Target, an Hpt domain-containing protein from Oscillospiraceae (possibly one domain of it): MDRKRLAAGGIDYDSGAARCGSESLYESLLSQYGSCVASPEAIRSLWEAADYEQLKMVVHNLKGTSGNLSIQTVFRLSARAMELLRAQDYTALSQVIPDLEQAQAAALSAIGG

Starting antibody Fv: VH: EVQLVESGGGLIQPGGSLRLSCAASGLILSDYYMSWVRQAPGKGLEWVSVIGTSGRTRYADSVKGRFTISRDNSKNTLYLQMNSLRAEDTAVYYCARTRGALLSWGQGTLVTVSS VL: DIQMTQSPSSLSASVGDRVTITCQASQDIYIYLNWYQQKPGKAPKLLIYDASKLVTGVPSRFSGSGSGTDFTFTISSLQPEDIATYYCQQDFETPLTFGQGTRLEIK

Predicted complex (target, then binder):
Amino acid sequence: MDRKRLAAGGIDYDSGAARCGSESLYESLLSQYGSCVASPEAIRSLWEAADYEQLKMVVHNLKGTSGNLSIQTVFRLSARAMELLRAQDYTALSQVIPDLEQAQAAALSAIGG
Amino acid sequence: EVQLVESGGGLIQPGGSLRLSCAASGLILSDYYMSWVRQAPGKGLEWVSVIGTSGRTRYADSVKGRFTISRDNSKNTLYLQMNSLRAEDTAVYYCARTRGALLSWGQGTLVTVSS
Amino acid sequence: DIQMTQSPSSLSASVGDRVTITCQASQDIYIYLNWYQQKPGKAPKLLIYDASKLVTGVPSRFSGSGSGTDFTFTISSLQPEDIATYYCQQDFETPLTFGQGTRLEIK
Repeated sequence: MDRKRLAAGGIDYDSGAARCGSESLYESLLSQYGSCVASPEAIRSLWEAADYEQLKMVVHNLKGTSGNLSIQTVFRLSARAMELLRAQDYTALSQVIPDLEQAQAAALSAIGG
Repeated sequence: EVQLVESGGGLIQPGGSLRLSCAASGLILSDYYMSWVRQAPGKGLEWVSVIGTSGRTRYADSVKGRFTISRDNSKNTLYLQMNSLRAEDTAVYYCARTRGALLSWGQGTLVTVSS
Repeated sequence: DIQMTQSPSSLSASVGDRVTITCQASQDIYIYLNWYQQKPGKAPKLLIYDASKLVTGVPSRFSGSGSGTDFTFTISSLQPEDIATYYCQQDFETPLTFGQGTRLEIK
């Protein structure tokens, strides 16, 4: 995988590979990321439907998975989104969701390309 | 069990060079991420460098361009080549197996950089 | 770079006391914080990884907690052999960074 492309997608290769103990294992797990987490479109759909309970479950999974794989931009935004969901601050959340969608799309594109 | 033994430390003048060795037993070095960590006398811990399973390396900014981490898999030995040494490099140098956390440590070797 | 700040820098306590050391990260590091014990003249020893997971063979009086930016290390009942300097360290991103250490002494 191209490490500069991954960095542009918000992925810190060095920290993720070190925690996995193997570059090949880490790259294998990265290649599976898209099948383990919600798509940007799914996040948008849940937000537009005001399905905050399902959105909370999806964002919780996204935060955990992105944190484990050092997908740092998605991690920071999903952590913020999770705080706002727990606080029921949907006005502030409306500012974070577009950024989260964009970060998730960028991460998936960087892994896929 | 697992043992990491550092050697090659000593007294050197500023601008000099030293090569540290870390001989491993009880593990195959090429299967693991390995780090050098240093500790100046009476001070805290500072990460120096890491080498990954593919041979990819990273360095702290304070040593980048002067230090080189390497590994000889046939000898199961990790190295730290230290060039252009400065007084600030005076420390006990440890090698350690890492998965981010530093799981197994050697006993350390002292490097003193002094006129 | 992520800066790690430990409190206190030094601490005196009696045998049997509950001892607490805190570590604060300059940015969110999820759970990727580790705790080390270093006795005088010895290499550091990993006690706790991933904020709260105790290394096999480490006594159960040691524990860790926290996530995000604020982490706590606890010795539930201080023993004489616990005299050491304790360090926190993050492995969320490179470069790996350590707290400045907390020197623990027995009264």

The site is mostly helical. One part runs from Asp12 to Glu23, mixing charged side chains with small ones such as Ala17, Ala18 and the loop residue Gly21. Another includes Gly64, Gly67, Asn68, Gln72, Phe75 and Arg76.

Binder residues carry H: for the heavy chain or L: for the light, and unprefixed residues belong to the target. Numbering is sequential along each chain. Each variant is made from the best design so far, called the reference, and compared with it. All structures and binding effects here are computed, and none has been measured.

## Variant 1: L:Y30V

What happens when L:Y30V puts a small branched side chain in CDR-L1?

Prediction: Computed binding goes down. L:Tyr30 lies against Gly64, Gly67 and Phe75, whereas valine reaches only Phe75. Glycines leave a helix surface exposed for a flat ring to cover, and valine is probably too short to do so. The starting design remains the reference.

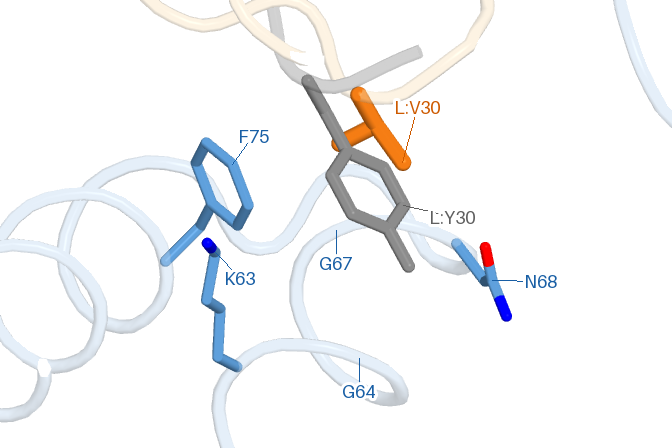
L:Y30V near Gly64, Gly67 and Phe75, with the old side chain in gray, the new one in orange and target residues in blue. The close-ups each come from a single predicted structure, whose polar contacts are dashed; the text follows the consensus of the predictions, so the two can differ.

## Variant 2: H:R99I

How does H:R99I, in CDR-H3, affect the design?

Prediction: Predicted affinity falls sharply, and the variant is dropped. H:Arg99 hydrogen-bonds to the backbone of Arg19 and Cys20, near the end of a helix, where carbonyl oxygens welcome a donor. An isoleucine side chain cannot donate, which may explain the loss, although the variant has no reliable modelled pose.

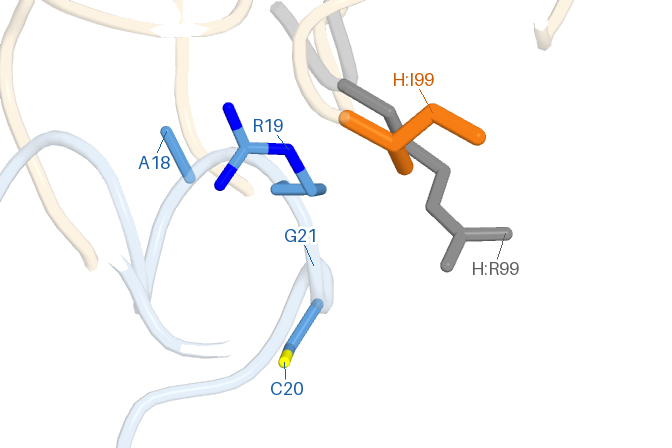
H:R99I beside Arg19 and Cys20.

## Variant 3: H:G100Q

What does H:G100Q do at the next position along?

Prediction: The variant ranks far lower and is set aside. H:Gly100 only grazes Ala18, and the glutamine version cannot be placed with confidence. So light a contact does not explain the result. The loop may need glycine's flexibility, or lack room for a side chain.

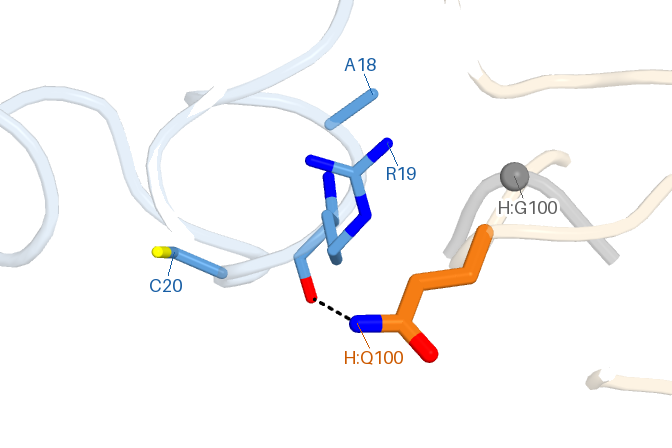
H:G100Q near Ala18, Arg19 and Cys20.

## Variant 4: H:Y33K

How does the design fare with H:Y33K in CDR-H1?

Prediction: Predicted affinity decreases greatly, so tyrosine stays. H:Tyr33 covers Ala17, Ala18 and Gly21, a patch of very small residues that suits a broad ring. Lysine is narrow and charged and would probably cover it poorly, but its binding geometry is unresolved.

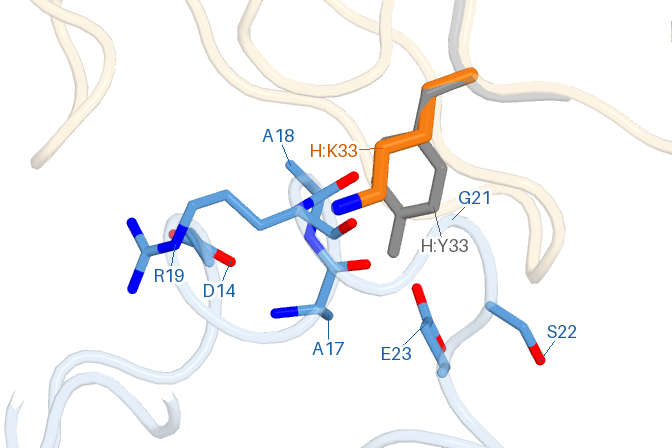
H:Y33K near Ala17, Ala18 and Gly21, with the variant laid onto the earlier design's pose.

## Variant 5: L:Y32D

What follows from placing an acid in CDR-L1 with L:Y32D?

Prediction: The mutation is predicted to be strongly deleterious and is discarded. L:Tyr32 rests against Arg19 and Asn68 and hydrogen-bonds to Asn68. Aspartate could in principle pair with the arginine, but no dependable pose emerges. Its charge seems a poor substitute for the ring's surface.

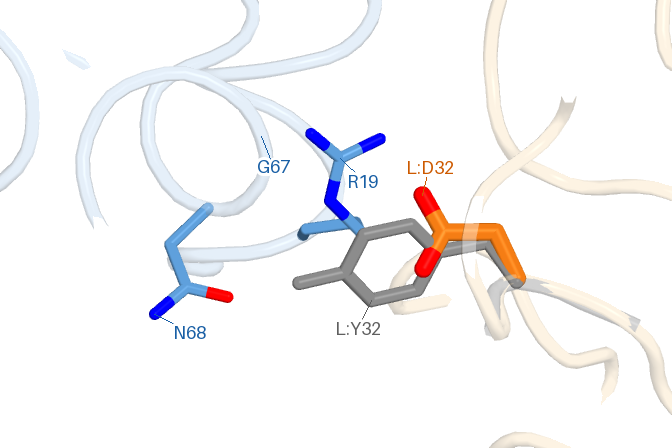
L:Y32D near Arg19 and Asn68, with the variant laid onto the earlier design's pose.

## Variant 6: H:R99W

What is the effect of a large aromatic residue in CDR-H3, H:R99W?

Prediction: Computed binding goes down steeply, and arginine is retained. The model finds no convincing placement for this variant. Tryptophan has bulk and an NH donor, but its rigid ring probably cannot reproduce arginine's reach to the backbone of Arg19 and Cys20.

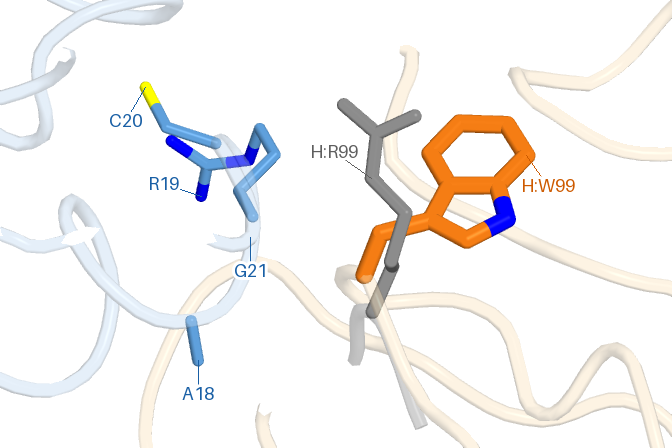
H:R99W beside Arg19, Cys20 and Gly21.

## Variant 7: H:T53Y

How does H:T53Y, a larger side chain in CDR-H2, compare?

Prediction: It ranks lower, leaving the reference unchanged. H:Thr53 just brushes Gly21, Ser22 and Glu23, while tyrosine packs against Gly21 and Glu23. Meanwhile H:Tyr33 leaves Gly21 and gains packing and a hydrogen bond with Asp14, and H:Arg58 stops packing on Asp14. The new ring appears to displace its neighbours at a net cost.

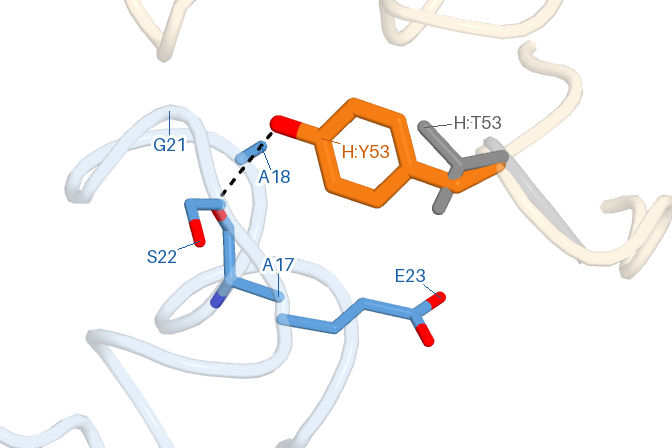
H:T53Y near Gly21, Ser22 and Glu23, with the old binder laid onto the new pose.

## Variant 8: H:D31Q + H:G100L + L:F92I

What comes of combining H:D31Q + H:G100L + L:F92I?

Prediction: Predicted affinity falls a long way, and none of these is kept. In the reference, H:Asp31 lightly touches Gly21, and H:Gly100 lightly touches Ala18. L:Phe92 in CDR-L3 packs against Gln72 and Phe75, with backbone hydrogen bonds to Ser15 and Gln72. The variant's pose is uncertain and no single mutation can be blamed, though replacing H:Gly100 echoes variant 3.

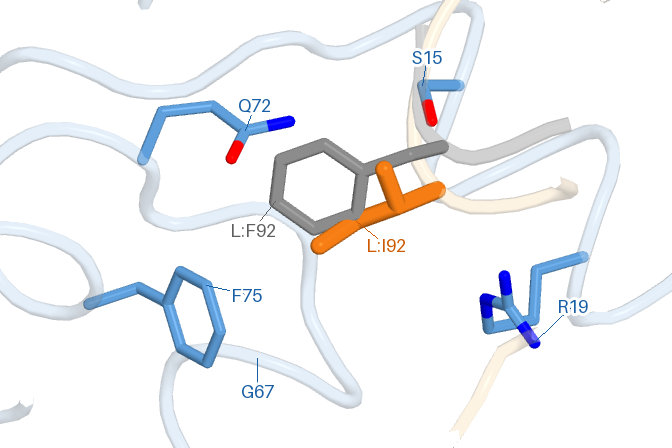
L:F92I near Ser15, Gln72 and Phe75.

## Variant 9: L:E93S

What does L:E93S change in CDR-L3?

Prediction: Predicted affinity rises, and this variant becomes the reference. L:Glu93 sits close to the like-charged Asp12. Serine is neutral and only skims Asp12, Ser15 and Gln72, so relief of repulsion is the likely benefit. The backbone hydrogen bond to Ser15 also passes from L:Phe92 to L:Thr94.

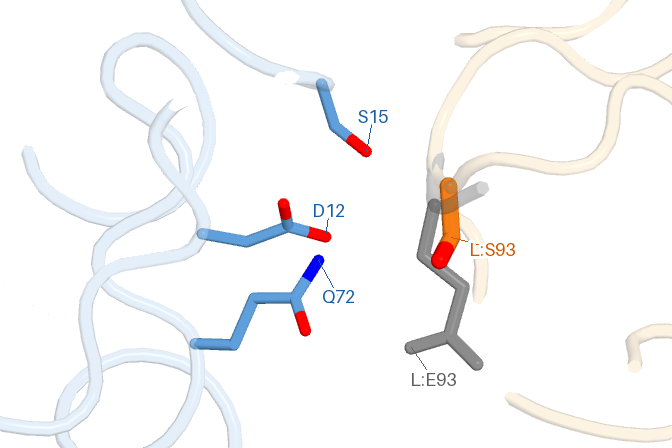
L:E93S near Asp12, Ser15 and Gln72.

## Variant 10: H:D31N + H:S54H + L:Y32S

Where does H:D31N + H:S54H + L:Y32S rank?

Prediction: It ranks lower and is not carried forward. H:Asn31 grazes Gly21 just as aspartate does. H:His54 packs against Glu23 but lacks serine's hydrogen bond to it. L:Ser32 loses tyrosine's packing and its bond to Asn68, keeping only a faint contact with Arg19. Loss of the ring fits variant 5, but the effects cannot be separated.

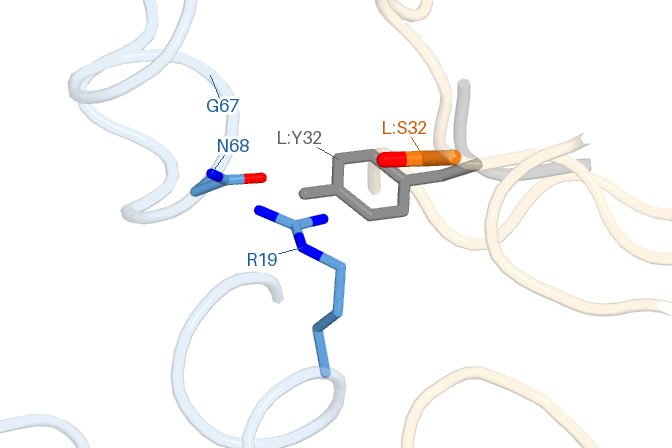
L:Y32S near Arg19 and Asn68.

## Variant 11: H:R99Y

How does the design respond to H:R99Y?

Prediction: Computed binding goes far down, so the reference stands. Arginine's hydrogen bond to the Cys20 backbone gives way to tyrosine packing on Gly21. H:Tyr33 loses its own contact with Gly21, and the Ser15 bond returns from L:Thr94 to L:Phe92. Together with isoleucine and tryptophan, this suggests that packing cannot replace arginine's bonding to the target backbone.

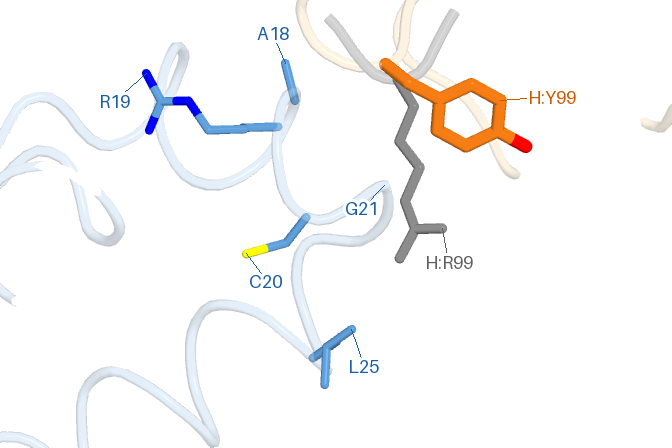
H:R99Y near Cys20 and Gly21.

## Variant 12: H:S54H + L:Y30E + L:F92Y

What is the joint effect of H:S54H + L:Y30E + L:F92Y?

Prediction: The set is predicted to be highly deleterious and is dropped. In the reference, H:Ser54 bonds to Glu23, L:Tyr30 covers Gly64, Gly67 and Phe75, and L:Phe92 packs against Gln72 and Phe75. Glutamate seems ill suited to the uncharged surface under L:Tyr30, but with simultaneous mutations and no trustworthy pose, the cause stays open.

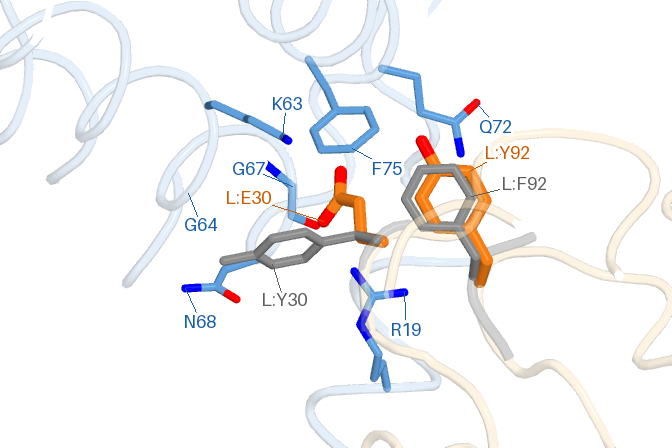
L:F92Y and L:Y30E near Gly64, Gly67, Gln72 and Phe75, with the variant laid onto the earlier design's pose.

## Variant 13: L:F92Y

What does L:F92Y do on its own?

Prediction: Predicted affinity decreases, though less than in variant 12, and phenylalanine stays. Tyrosine still packs against Gln72 and Phe75, but the residue's backbone hydrogen bond moves from Arg19 to Gln72. The added hydroxyl finds no evident partner and may nudge the loop. The contacts offer no firmer explanation.

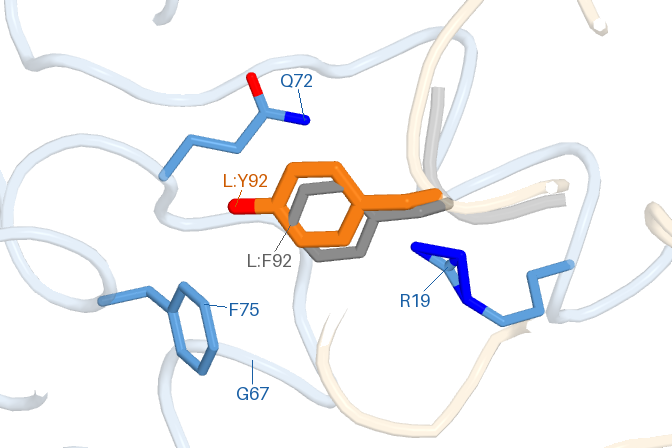
L:F92Y near Arg19, Gln72 and Phe75.

## Variant 14: L:T94S

What happens when L:T94S removes a methyl group from CDR-L3?

Prediction: Predicted affinity increases greatly, making this the new reference. L:Thr94 bonds to Ser15 through its backbone. L:Ser94 hydrogen-bonds to Asp12 through both backbone and side chain, and also to the backbone of Ser15. The smaller residue probably lets the loop settle closer to these polar groups.

Elsewhere, the backbone bond of L:Phe92 switches from Arg19 to Ser15, and H:Ser54 gains a backbone bond to Glu23. H:Arg58 also comes near the like-charged Arg3.

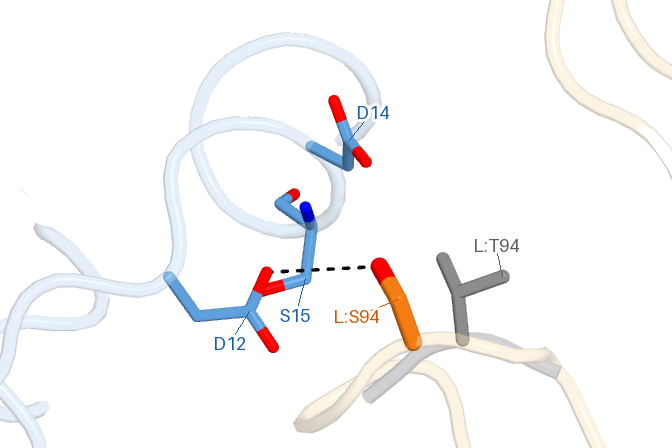
L:T94S near Asp12, Asp14 and Ser15.

## Variant 15: H:Y33F + H:R58S + L:Y32F

How does H:Y33F + H:R58S + L:Y32F compare with the reference?

Prediction: Computed binding goes up, and the whole set enters the reference. H:Phe33 loses tyrosine's hydrogen bond to Glu23 but still covers Ala17, Ala18 and Gly21 through Glu23. L:Phe32 likewise loses the bond to Asn68 while still packing on Arg19 and Asn68. The rings therefore seem to matter more than the hydroxyls.

H:Ser58 trades arginine's packing and salt bridge with Asp14 for a hydrogen bond, and removes a positive charge near Arg3. In addition, H:Ser54 now packs on Glu23 and L:Gln27 bonds to Arg76. The gain cannot be assigned to any one mutation.

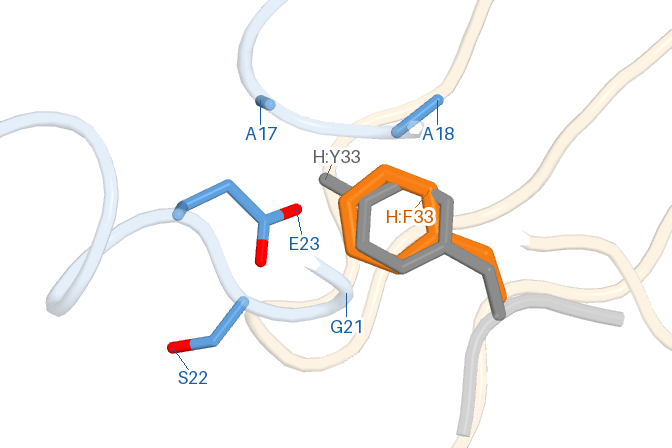
H:Y33F near Ala17, Ala18, Gly21, Ser22 and Glu23.

## Variant 16: H:F33S

What results from H:F33S, a small polar residue in CDR-H1?

Prediction: The variant ranks much lower, and phenylalanine is kept. The ring's broad coverage shrinks to a glancing contact with Gly21. H:Thr53 loses its hydrogen bonds to Glu23, and L:Gln27 its bond to Arg76. New packing of H:Arg56 on Glu23, H:Arg99 on Gly21 and L:Tyr30 on Lys63 evidently does not compensate. As with lysine, the missing ring is the likely cause.

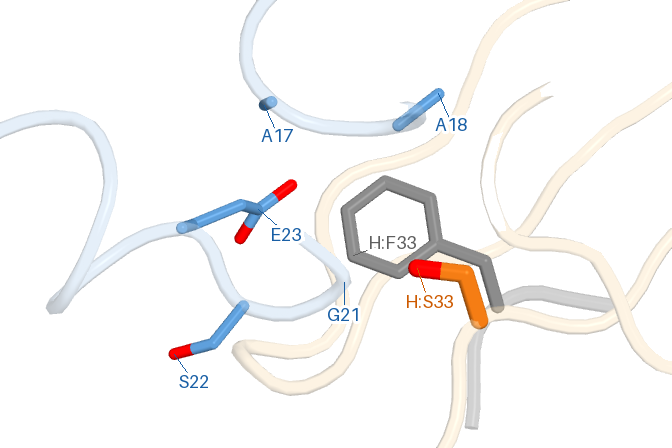
H:F33S near Ala17, Ala18, Gly21 and Glu23.

## Variant 17: H:T53V

What does swapping a hydroxyl for a methyl, H:T53V, do?

Prediction: The mutation is predicted to be about neutral, and the reference keeps threonine. H:Thr53 now bonds to Glu23 through both backbone and side chain, and valine preserves only the backbone bond. Taken with variant 7, this suggests that compact size matters more here than the hydroxyl.

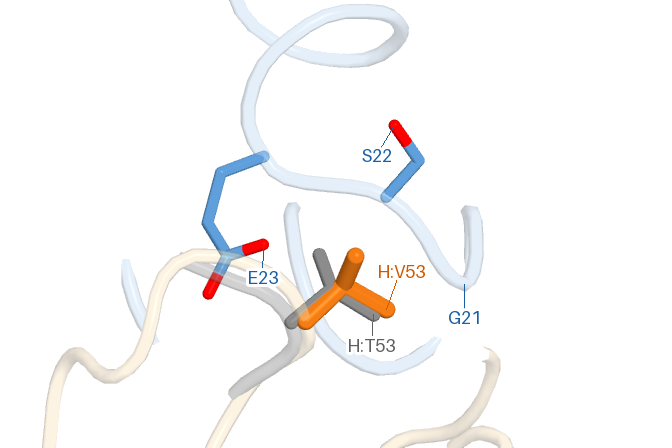
H:T53V near Gly21, Ser22 and Glu23.

## The resulting design

The best design is variant 15, which carries H:Y33F + H:R58S + L:Y32F + L:E93S + L:T94S. Its predicted affinity is far above that of the start, and its interface is modelled with confidence.

Final sequence: VH: EVQLVESGGGLIQPGGSLRLSCAASGLILSDYFMSWVRQAPGKGLEWVSVIGTSGRTSYADSVKGRFTISRDNSKNTLYLQMNSLRAEDTAVYYCARTRGALLSWGQGTLVTVSS VL: DIQMTQSPSSLSASVGDRVTITCQASQDIYIFLNWYQQKPGKAPKLLIYDASKLVTGVPSRFSGSGSGTDFTFTISSLQPEDIATYYCQQDFSSPLTFGQGTRLEIK

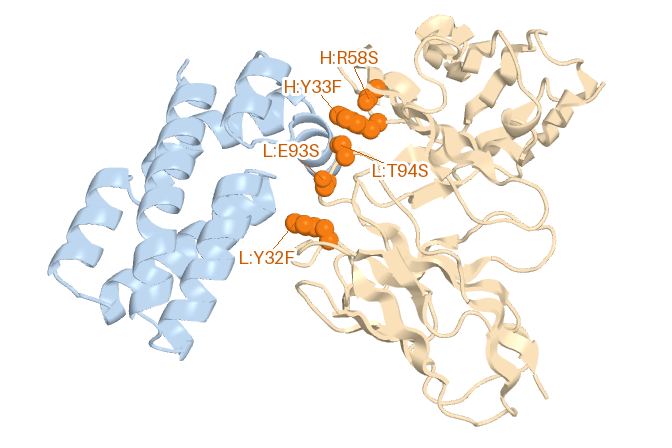
The whole final complex, with the target in pale blue, the binder in pale orange and side chains that differ from the start as orange spheres.

## What this target wants from a binder

The predictions favor aromatic rings at H:33 over Ala17, Ala18 and Gly21, at L:32 against Arg19 and Asn68, and at L:30 over Gly67 and Phe75. Phenylalanine serves at H:33 and L:32, and is preferred to tyrosine at L:92, against Gln72 and Phe75.

They also favor arginine at H:99 to bond to the backbone of Arg19 and Cys20, with glycine beside it at H:100. Near Asp12 and Ser15, small neutral serines do best at L:93 and L:94. By Glu23, H:53 suits a compact threonine or valine. Serines at H:54 and H:58 bond to Glu23 and Asp14, though neither position is tested alone.

The changes to avoid, on these predictions, are small or charged replacements for the rings, hydrophobic or aromatic replacements for H:Arg99, added bulk at H:53 or H:100, and an acid facing Asp12.